# An antibody Fv against a Sphingomonas RelE/ParE family toxin

The antibody covers a surface where two helices lie beside a set of β-strands, with hydrophobic side chains set among many basic residues and a few acidic ones. This surface belongs to a RelE/ParE family toxin of a type II toxin-antitoxin system from an unclassified Sphingomonas.

Target sequence: MRKLRLSAVASADLRDIRQHSKTIFGAKVALDYMNGFRSVFGLLRERPLAGTVEEGLGQEVRKFSYRSHAVYYRFEDDVIDVIRILHHAQNARAQIGARQ

Starting Fv: VH: EVQLQQSGPELVQPGASVKISCKTSGYNFTSSRMHWVKQSHGKSLEWIGGIKPKNGETSYKQSFKDKATLTVDKSSSTAYMELNSLTSEDSAVYYCATDFFDYWGQGTLVTVSA VL: DILLTQSPAILSVSPGERVSFSCRASQSVFFNLHWFQQRINGSPRLLIEYATDLVSGIPSRFSGSGSGTDFTLTINSVESEDIADYYCQQTFSYPTTFGSGTKLEIK

A model of the two together, with the target as the first chain:
Amino acid sequence: MRKLRLSAVASADLRDIRQHSKTIFGAKVALDYMNGFRSVFGLLRERPLAGTVEEGLGQEVRKFSYRSHAVYYRFEDDVIDVIRILHHAQNARAQIGARQ
Amino acid sequence: EVQLQQSGPELVQPGASVKISCKTSGYNFTSSRMHWVKQSHGKSLEWIGGIKPKNGETSYKQSFKDKATLTVDKSSSTAYMELNSLTSEDSAVYYCATDFFDYWGQGTLVTVSA
Amino acid sequence: DILLTQSPAILSVSPGERVSFSCRASQSVFFNLHWFQQRINGSPRLLIEYATDLVSGIPSRFSGSGSGTDFTLTINSVESEDIADYYCQQTFSYPTTFGSGTKLEIK
Repeated sequence: MRKLRLSAVASADLRDIRQHSKTIFGAKVALDYMNGFRSVFGLLRERPLAGTVEEGLGQEVRKFSYRSHAVYYRFEDDVIDVIRILHHAQNARAQIGARQ
Repeated sequence: EVQLQQSGPELVQPGASVKISCKTSGYNFTSSRMHWVKQSHGKSLEWIGGIKPKNGETSYKQSFKDKATLTVDKSSSTAYMELNSLTSEDSAVYYCATDFFDYWGQGTLVTVSA
Repeated sequence: DILLTQSPAILSVSPGERVSFSCRASQSVFFNLHWFQQRINGSPRLLIEYATDLVSGIPSRFSGSGSGTDFTLTINSVESEDIADYYCQQTFSYPTTFGSGTKLEIK
């Protein structure tokens, strides 16, 4: 099973998602939603190529959708680097590409 | 087989510097960050910093920014940590560890004599 | 920095007993909590990664549970070779931090 690392910005994205979900839907819904991200990370560690290639976001960036969000990551040297976790309404090119 | 072989024990005077080596084998050195960890006698582990061998990029815990300097030599697959201006508080065992802390060196004892 | 508080400081049990180690984070670390064993004069050895995932080559008597702020390492049936210090580590936020440790003693 491959290793997975969150970038500092991706960790902040998760923290923000949890807080927003907790504020809007309460702690139980937020916990369930965050547990889904754990399942997604587990899937990506088993099947690193499961996400679709996102050509406009830089080399080897892949996207895996989960409910209202998408996990943006690279798979290189047998390691999964999670770059961002963005809501579908967010502009991924603006959030990722400017930082390449 | 992944191996991290650290340099031997150091006995040094206050104010001196030491440079600890961590020679690696059995994996792709440039694809894995290298971390350094301090363990004082009878105390927990404390992260010092890490380095990406591919480009030399470093990150440090704030308390170690003026104490430790991390470097690599890609041609020999070796990571280095230099500790400067040594005091008795720097007496500890120092470890190198791979990116996900799944492989560790054997540790290097540094003793700063008073 | 995220503080990891381990309790108790010392566990003393008989061989074959079930034992649990507690690690509590000062703020949520999601699932980025890992467990290490350190035998006397040895280097840390990774046992559990991502709160629950048993590392290859680690005996199945070791298991991990928890998420967020409260985590548990369990040895289902303690063996004499399990005498060691046990540490938790979080890698969710830099700087990565380690817990104070729990010493396991076997009677």

Numbering is sequential along each chain, and antibody residues are marked heavy or light. All structures and effects described here are computed predictions, untested by experiment.

## The heavy chain at the strands, and CDR-L3

In round 1, heavy F100L is predicted to bind far worse than the starting design. The original CDR-H3 phenylalanine rests against target K3, R5 and V79, where a flat ring can cover both the valine and the aliphatic stems of the basic residues. The leucine variant cannot be placed reliably on the target, so loss of this packing is only a plausible explanation. The starting design remains the running best.

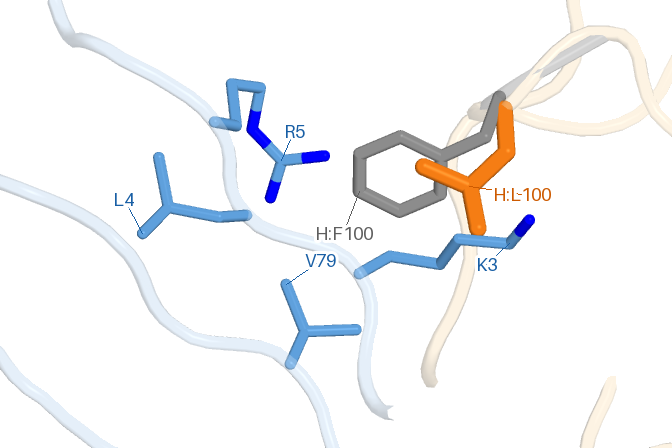
Heavy F100L, overlaid on the earlier design's pose, with the old side chain gray, the new one orange, and target K3, L4, R5 and V79 blue. Here and below, any dashes link polar atoms that lie close in one sampled model; the text goes by what most predictions agree on, which may be fewer bonds.

Round 2 tests heavy R33Q, which is about level with the running best by the score and is not retained. The CDR-H1 arginine lies against target R5, bringing like charges together. Glutamine makes no lasting contact, while the backbone of light G66 gains a hydrogen bond to target R38. Relief of repulsion and loss of packing may offset each other.

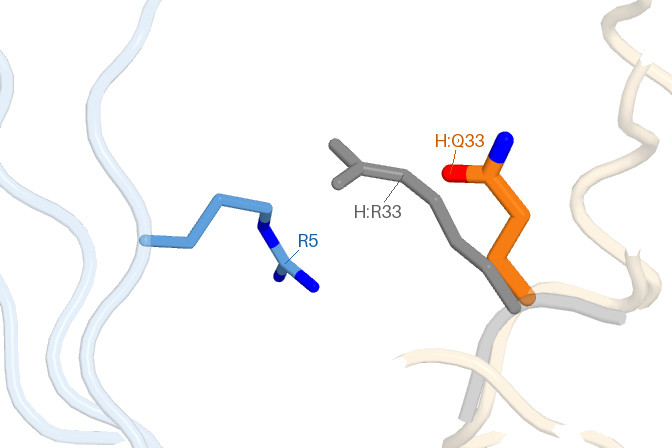
Heavy R33Q beside target R5.

Light T91D, in round 3, is predicted to bind far more tightly and becomes the running best. Neither threonine nor aspartate at this CDR-L3 position touches the target consistently. Nearby, light F30 gains packing against target R38, and light S93 gains a hydrogen bond to target R15. The added negative charge may suit this basic surface or adjust the loops, but direct contacts do not explain the size of the gain.

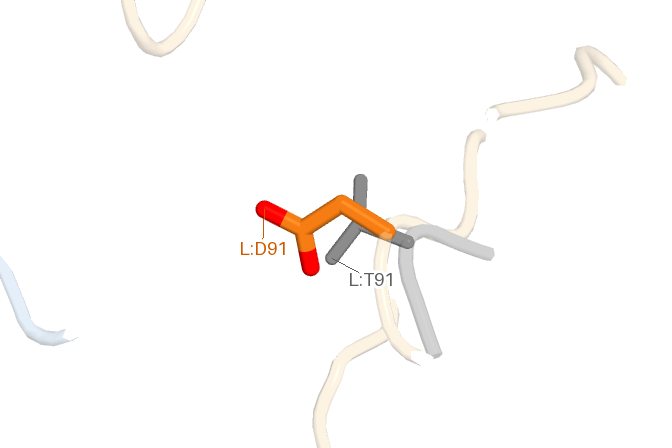
Light T91D, with no target residue close enough to draw.

With light D91 in place, round 4 introduces heavy F100E, which is far inferior by the score and is discarded. The modelled complex is too uncertain to show what replaces the ring's contacts with target K3, R5 and V79. Although glutamate complements the basic residues in charge, it is probably a poor substitute for a broad nonpolar face.

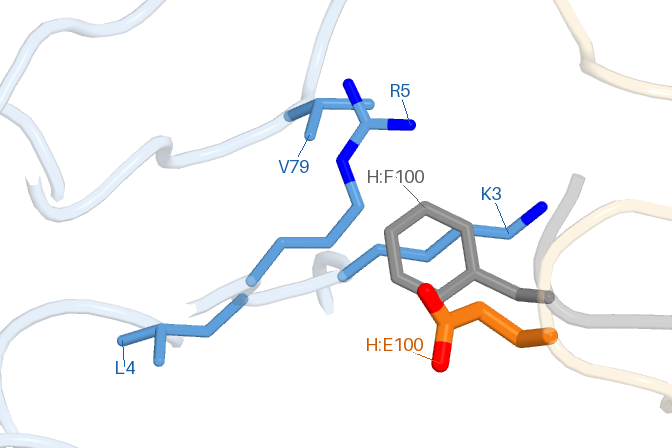
Heavy F100E with target K3, L4, R5 and V79.

## CDR-L1 at the helices and CDR-H1 at the acidic loop

Round 5 makes the mutation light F31W, and the variant is predicted to bind better. Phenylalanine at this position leans on target R38, whereas tryptophan also reaches target L14, F37 and F41. Neighbouring light F30 shifts from target R38 and F41 to target R15 and R18, and light F92 loses target L14. The larger indole appears to cover the hydrophobic patch between the helices more fully. Light W31 joins light D91 in the running best.

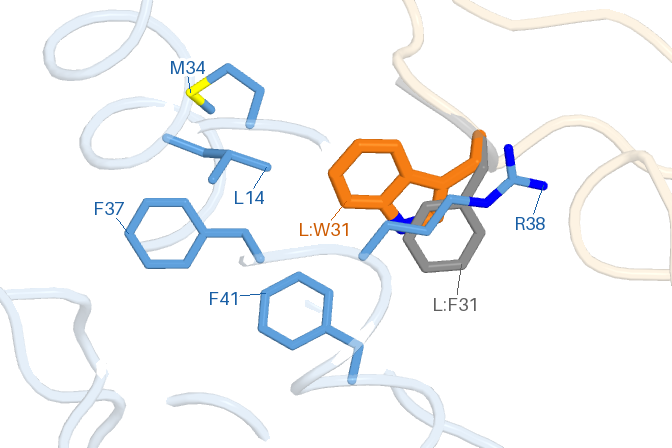
Light F31W with target L14, M34, F37, R38 and F41.

Heavy S31K, in round 6, leaves predicted binding essentially unchanged and is not adopted. Like serine, lysine sits against target D77, and it forms no salt bridge despite the opposite charge. Its flexible tip may remain in solvent.

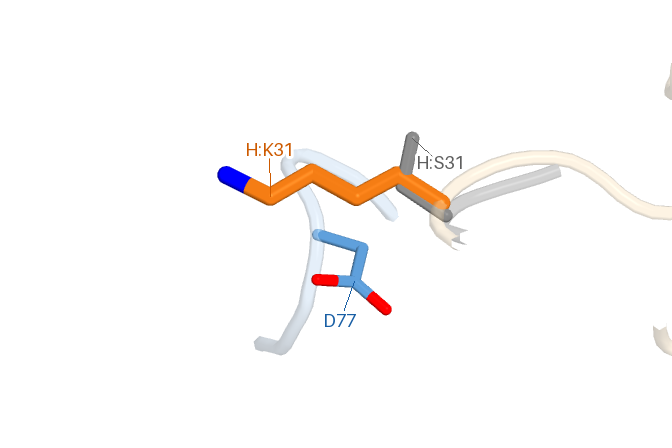
Heavy S31K beside target D77.

In round 7, light W31M is predicted to bind far more weakly. Methionine keeps target R38 and F41 but gives up target L14 and F37. Light F30 moves from target R15 and R18 to target F37, R38 and F41, and heavy K54 loses its salt bridge to target E76. A slender, flexible chain seems unable to cover what the indole covers, so tryptophan stays.

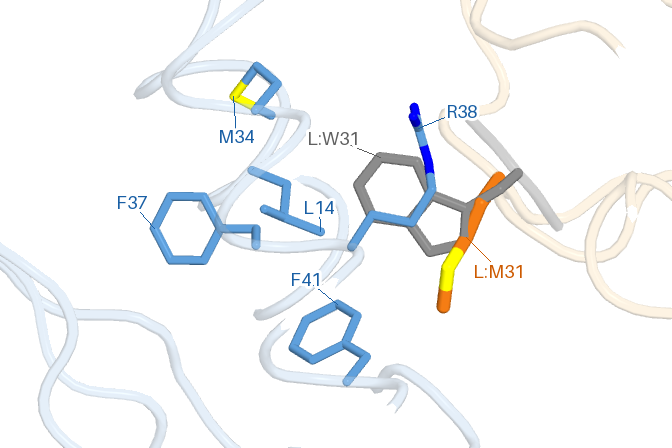
Light W31M with target L14, M34, F37, R38 and F41.

## The strand–helix junction and the acidic loop

The mutation in round 8 is light F92M, which is inferior by the score. The CDR-L3 phenylalanine contacts target L6 and S11, and its backbone hydrogen-bonds to that serine. Methionine preserves these interactions and adds target L14 and R15, while the backbone of light S28 gains a hydrogen bond to target R15. The extra contacts do not account for the decline; a rigid ring may simply fit at lower entropic cost. Phenylalanine is kept.

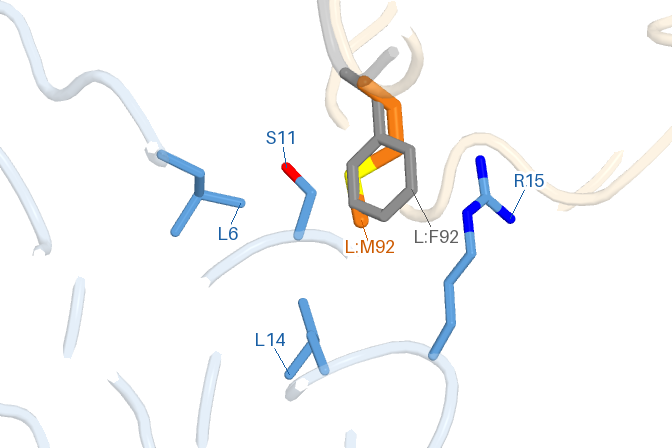
Light F92M with target L6, S11, L14 and R15.

Round 9 tries heavy S31G, which is predicted to bind about as well as the running best and is not carried forward. Removing the side chain leaves only a glancing contact with target D77. Together with the lysine result, this suggests that the serine's contact contributes little.

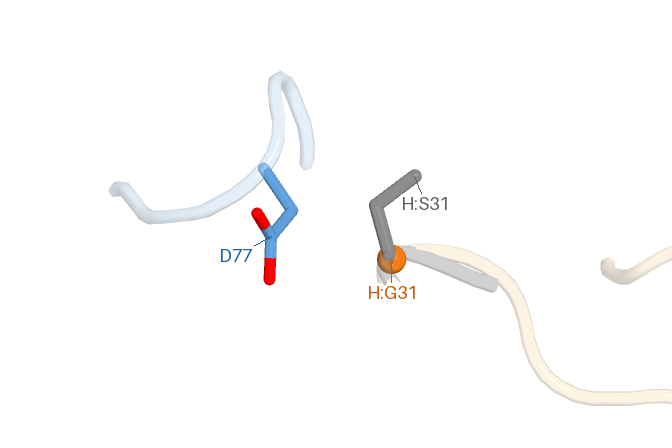
Heavy S31G beside target D77.

Light N32F, in round 10, is superior by the score. Asparagine only grazes target L6, whereas phenylalanine settles against target L4, L6 and F41, where strand meets helix. Light W31 loses its contact with target L14. Replacing a small polar amide with a ring probably buries enough hydrophobic surface to outweigh that loss. The running best now carries light F31W/N32F/T91D.

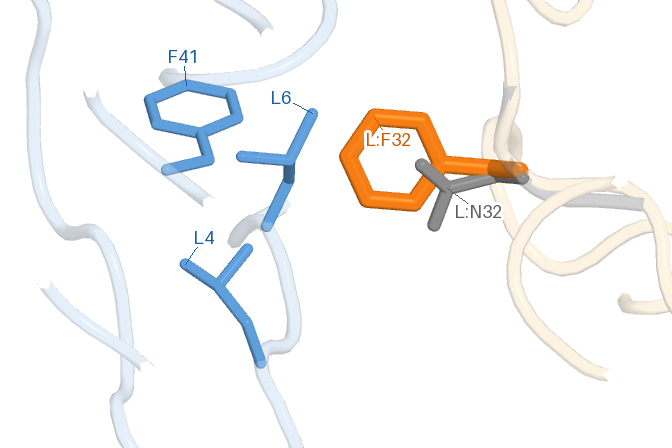
Light N32F with target L4, L6 and F41.

## CDR-H3 and CDR-L3 along the N-terminal strand

Round 11 applies heavy F100L to this updated background, and the variant is predicted to bind far worse. Leucine holds on to target K3 but loses target R5 and V79. This supports the idea that a smaller, branched side chain cannot span the site, even though it is hydrophobic. The running best is unchanged.

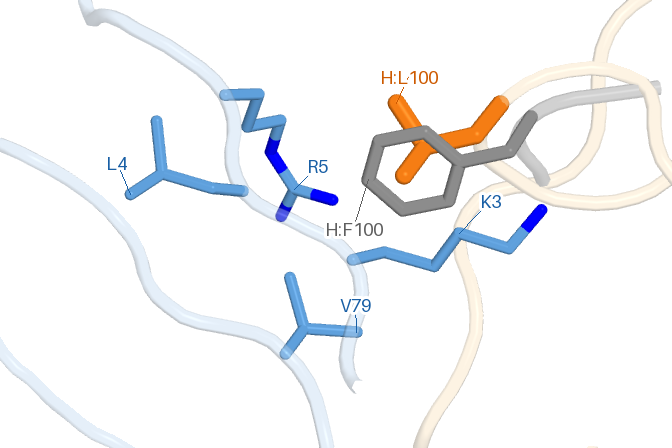
Heavy F100L with target K3, L4, R5 and V79.

For light F92Y, in round 12, predicted binding is about the same. Tyrosine retains the packing against target L6 and S11 and the backbone hydrogen bond, and adds a hydrogen bond to the backbone of target S11. That bond may only repay the cost of taking the hydroxyl out of water. Either ring appears acceptable, and phenylalanine remains.

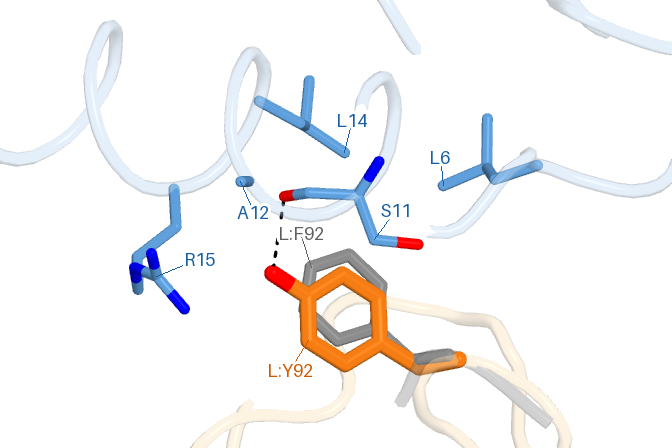
Light F92Y with target L6, S11, A12, L14 and R15.

In round 13, heavy F100Y is predicted to bind more weakly and is set aside. The ring still lies against target K3, R5 and V79, and tyrosine adds a hydrogen bond to target R5. However, heavy R33 no longer touches that arginine, and heavy K54 loses a salt bridge to target D77. Accommodating the hydroxyl may disturb the surrounding heavy-chain contacts.

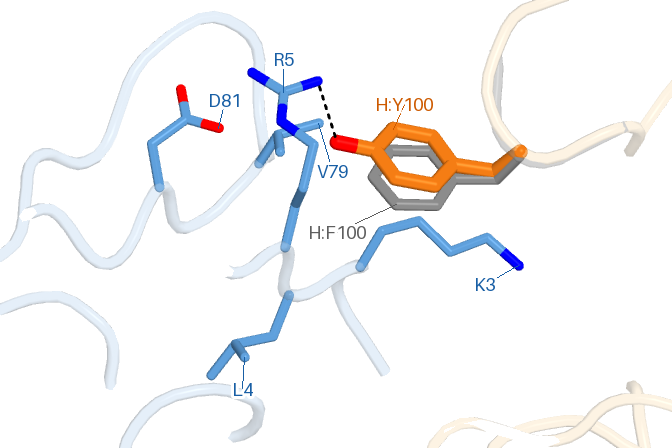
Heavy F100Y with target K3, L4, R5, V79 and D81.

Heavy F100Q follows in round 14 and is inferior by the score, leaving the running best in place. Of the ring's partners, glutamine keeps only target K3. Heavy R33 also separates from target R5, and the salt bridge between heavy D102 and target K3 disappears. The phenylalanine may therefore help position these basic side chains for its neighbours.

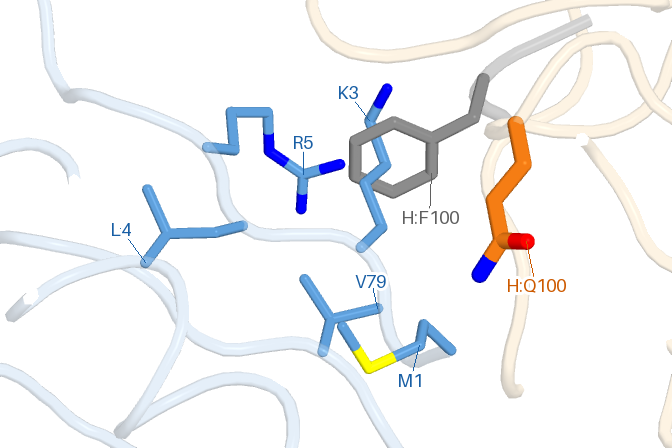
Heavy F100Q with target M1, K3, L4, R5 and V79.

Round 15 tests heavy F100E on the same background, where it is predicted to bind far more weakly and is rejected. Glutamate touches target K3 but not target R5 or V79. Light D91 gains a salt bridge to target K3, while heavy D102 and light E49 lose theirs, and heavy R33 loses contact with target R5. Another carboxylate probably disrupts an already acid-rich network while also giving up the ring's packing.

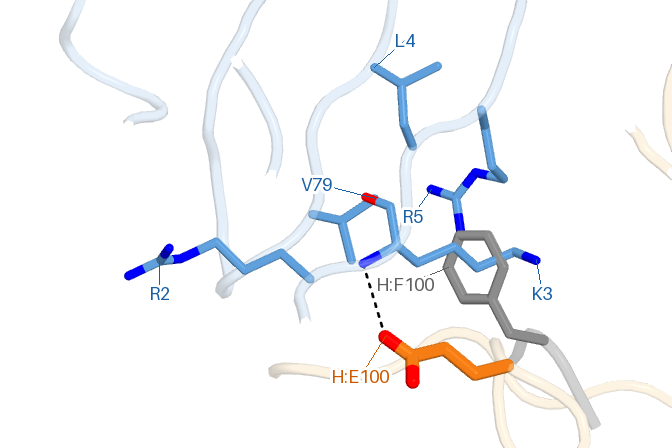
Heavy F100E with target R2, K3, L4, R5 and V79.

## The whole interface

The best design overall is light F31W/N32F/T91D, with an unchanged heavy chain. It is predicted to bind far better than the starting Fv, and its interface is modelled with confidence.

Final Fv: VH: EVQLQQSGPELVQPGASVKISCKTSGYNFTSSRMHWVKQSHGKSLEWIGGIKPKNGETSYKQSFKDKATLTVDKSSSTAYMELNSLTSEDSAVYYCATDFFDYWGQGTLVTVSA VL: DILLTQSPAILSVSPGERVSFSCRASQSVFWFLHWFQQRINGSPRLLIEYATDLVSGIPSRFSGSGSGTDFTLTINSVESEDIADYYCQQDFSYPTTFGSGTKLEIK

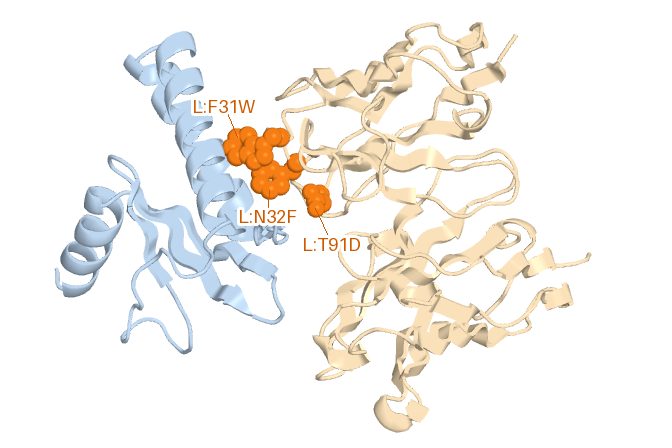
The final complex, with the target pale blue, the antibody pale orange, and side chains that differ from the start as orange spheres.

The predictions favor aromatic side chains across the target's hydrophobic surface. In CDR-L1, light W31 covers target F37, R38 and F41, and light F32 covers target L4, L6 and F41. Light F30, never varied, extends this coverage to target L14, R15, R18 and M34. Light position 92 accepts phenylalanine or tyrosine against target L6 and S11, whereas heavy position 100, over target K3, R5 and V79, prefers phenylalanine to every replacement tried.

Around these rings, the favored design meets basic residues with acids: heavy D99 pairs with target R5, heavy D102 and light E49 with target K3, and light E49 and D53 with target R45. Heavy K54 bridges to target E76 and D77, and light Y50 and T52 supply hydrogen bonds, although no mutation tests any of these positions. Aspartate is strongly favored at light position 91 despite lacking a stable contact.

The predictions disfavor methionine at light positions 31 and 92, and leucine, glutamate, glutamine or tyrosine at heavy position 100. The mutations tried at heavy positions 31 and 33 make little difference. On this surface, a well-fitted ring is expected to be worth keeping even when a replacement offers an extra contact or a complementary charge.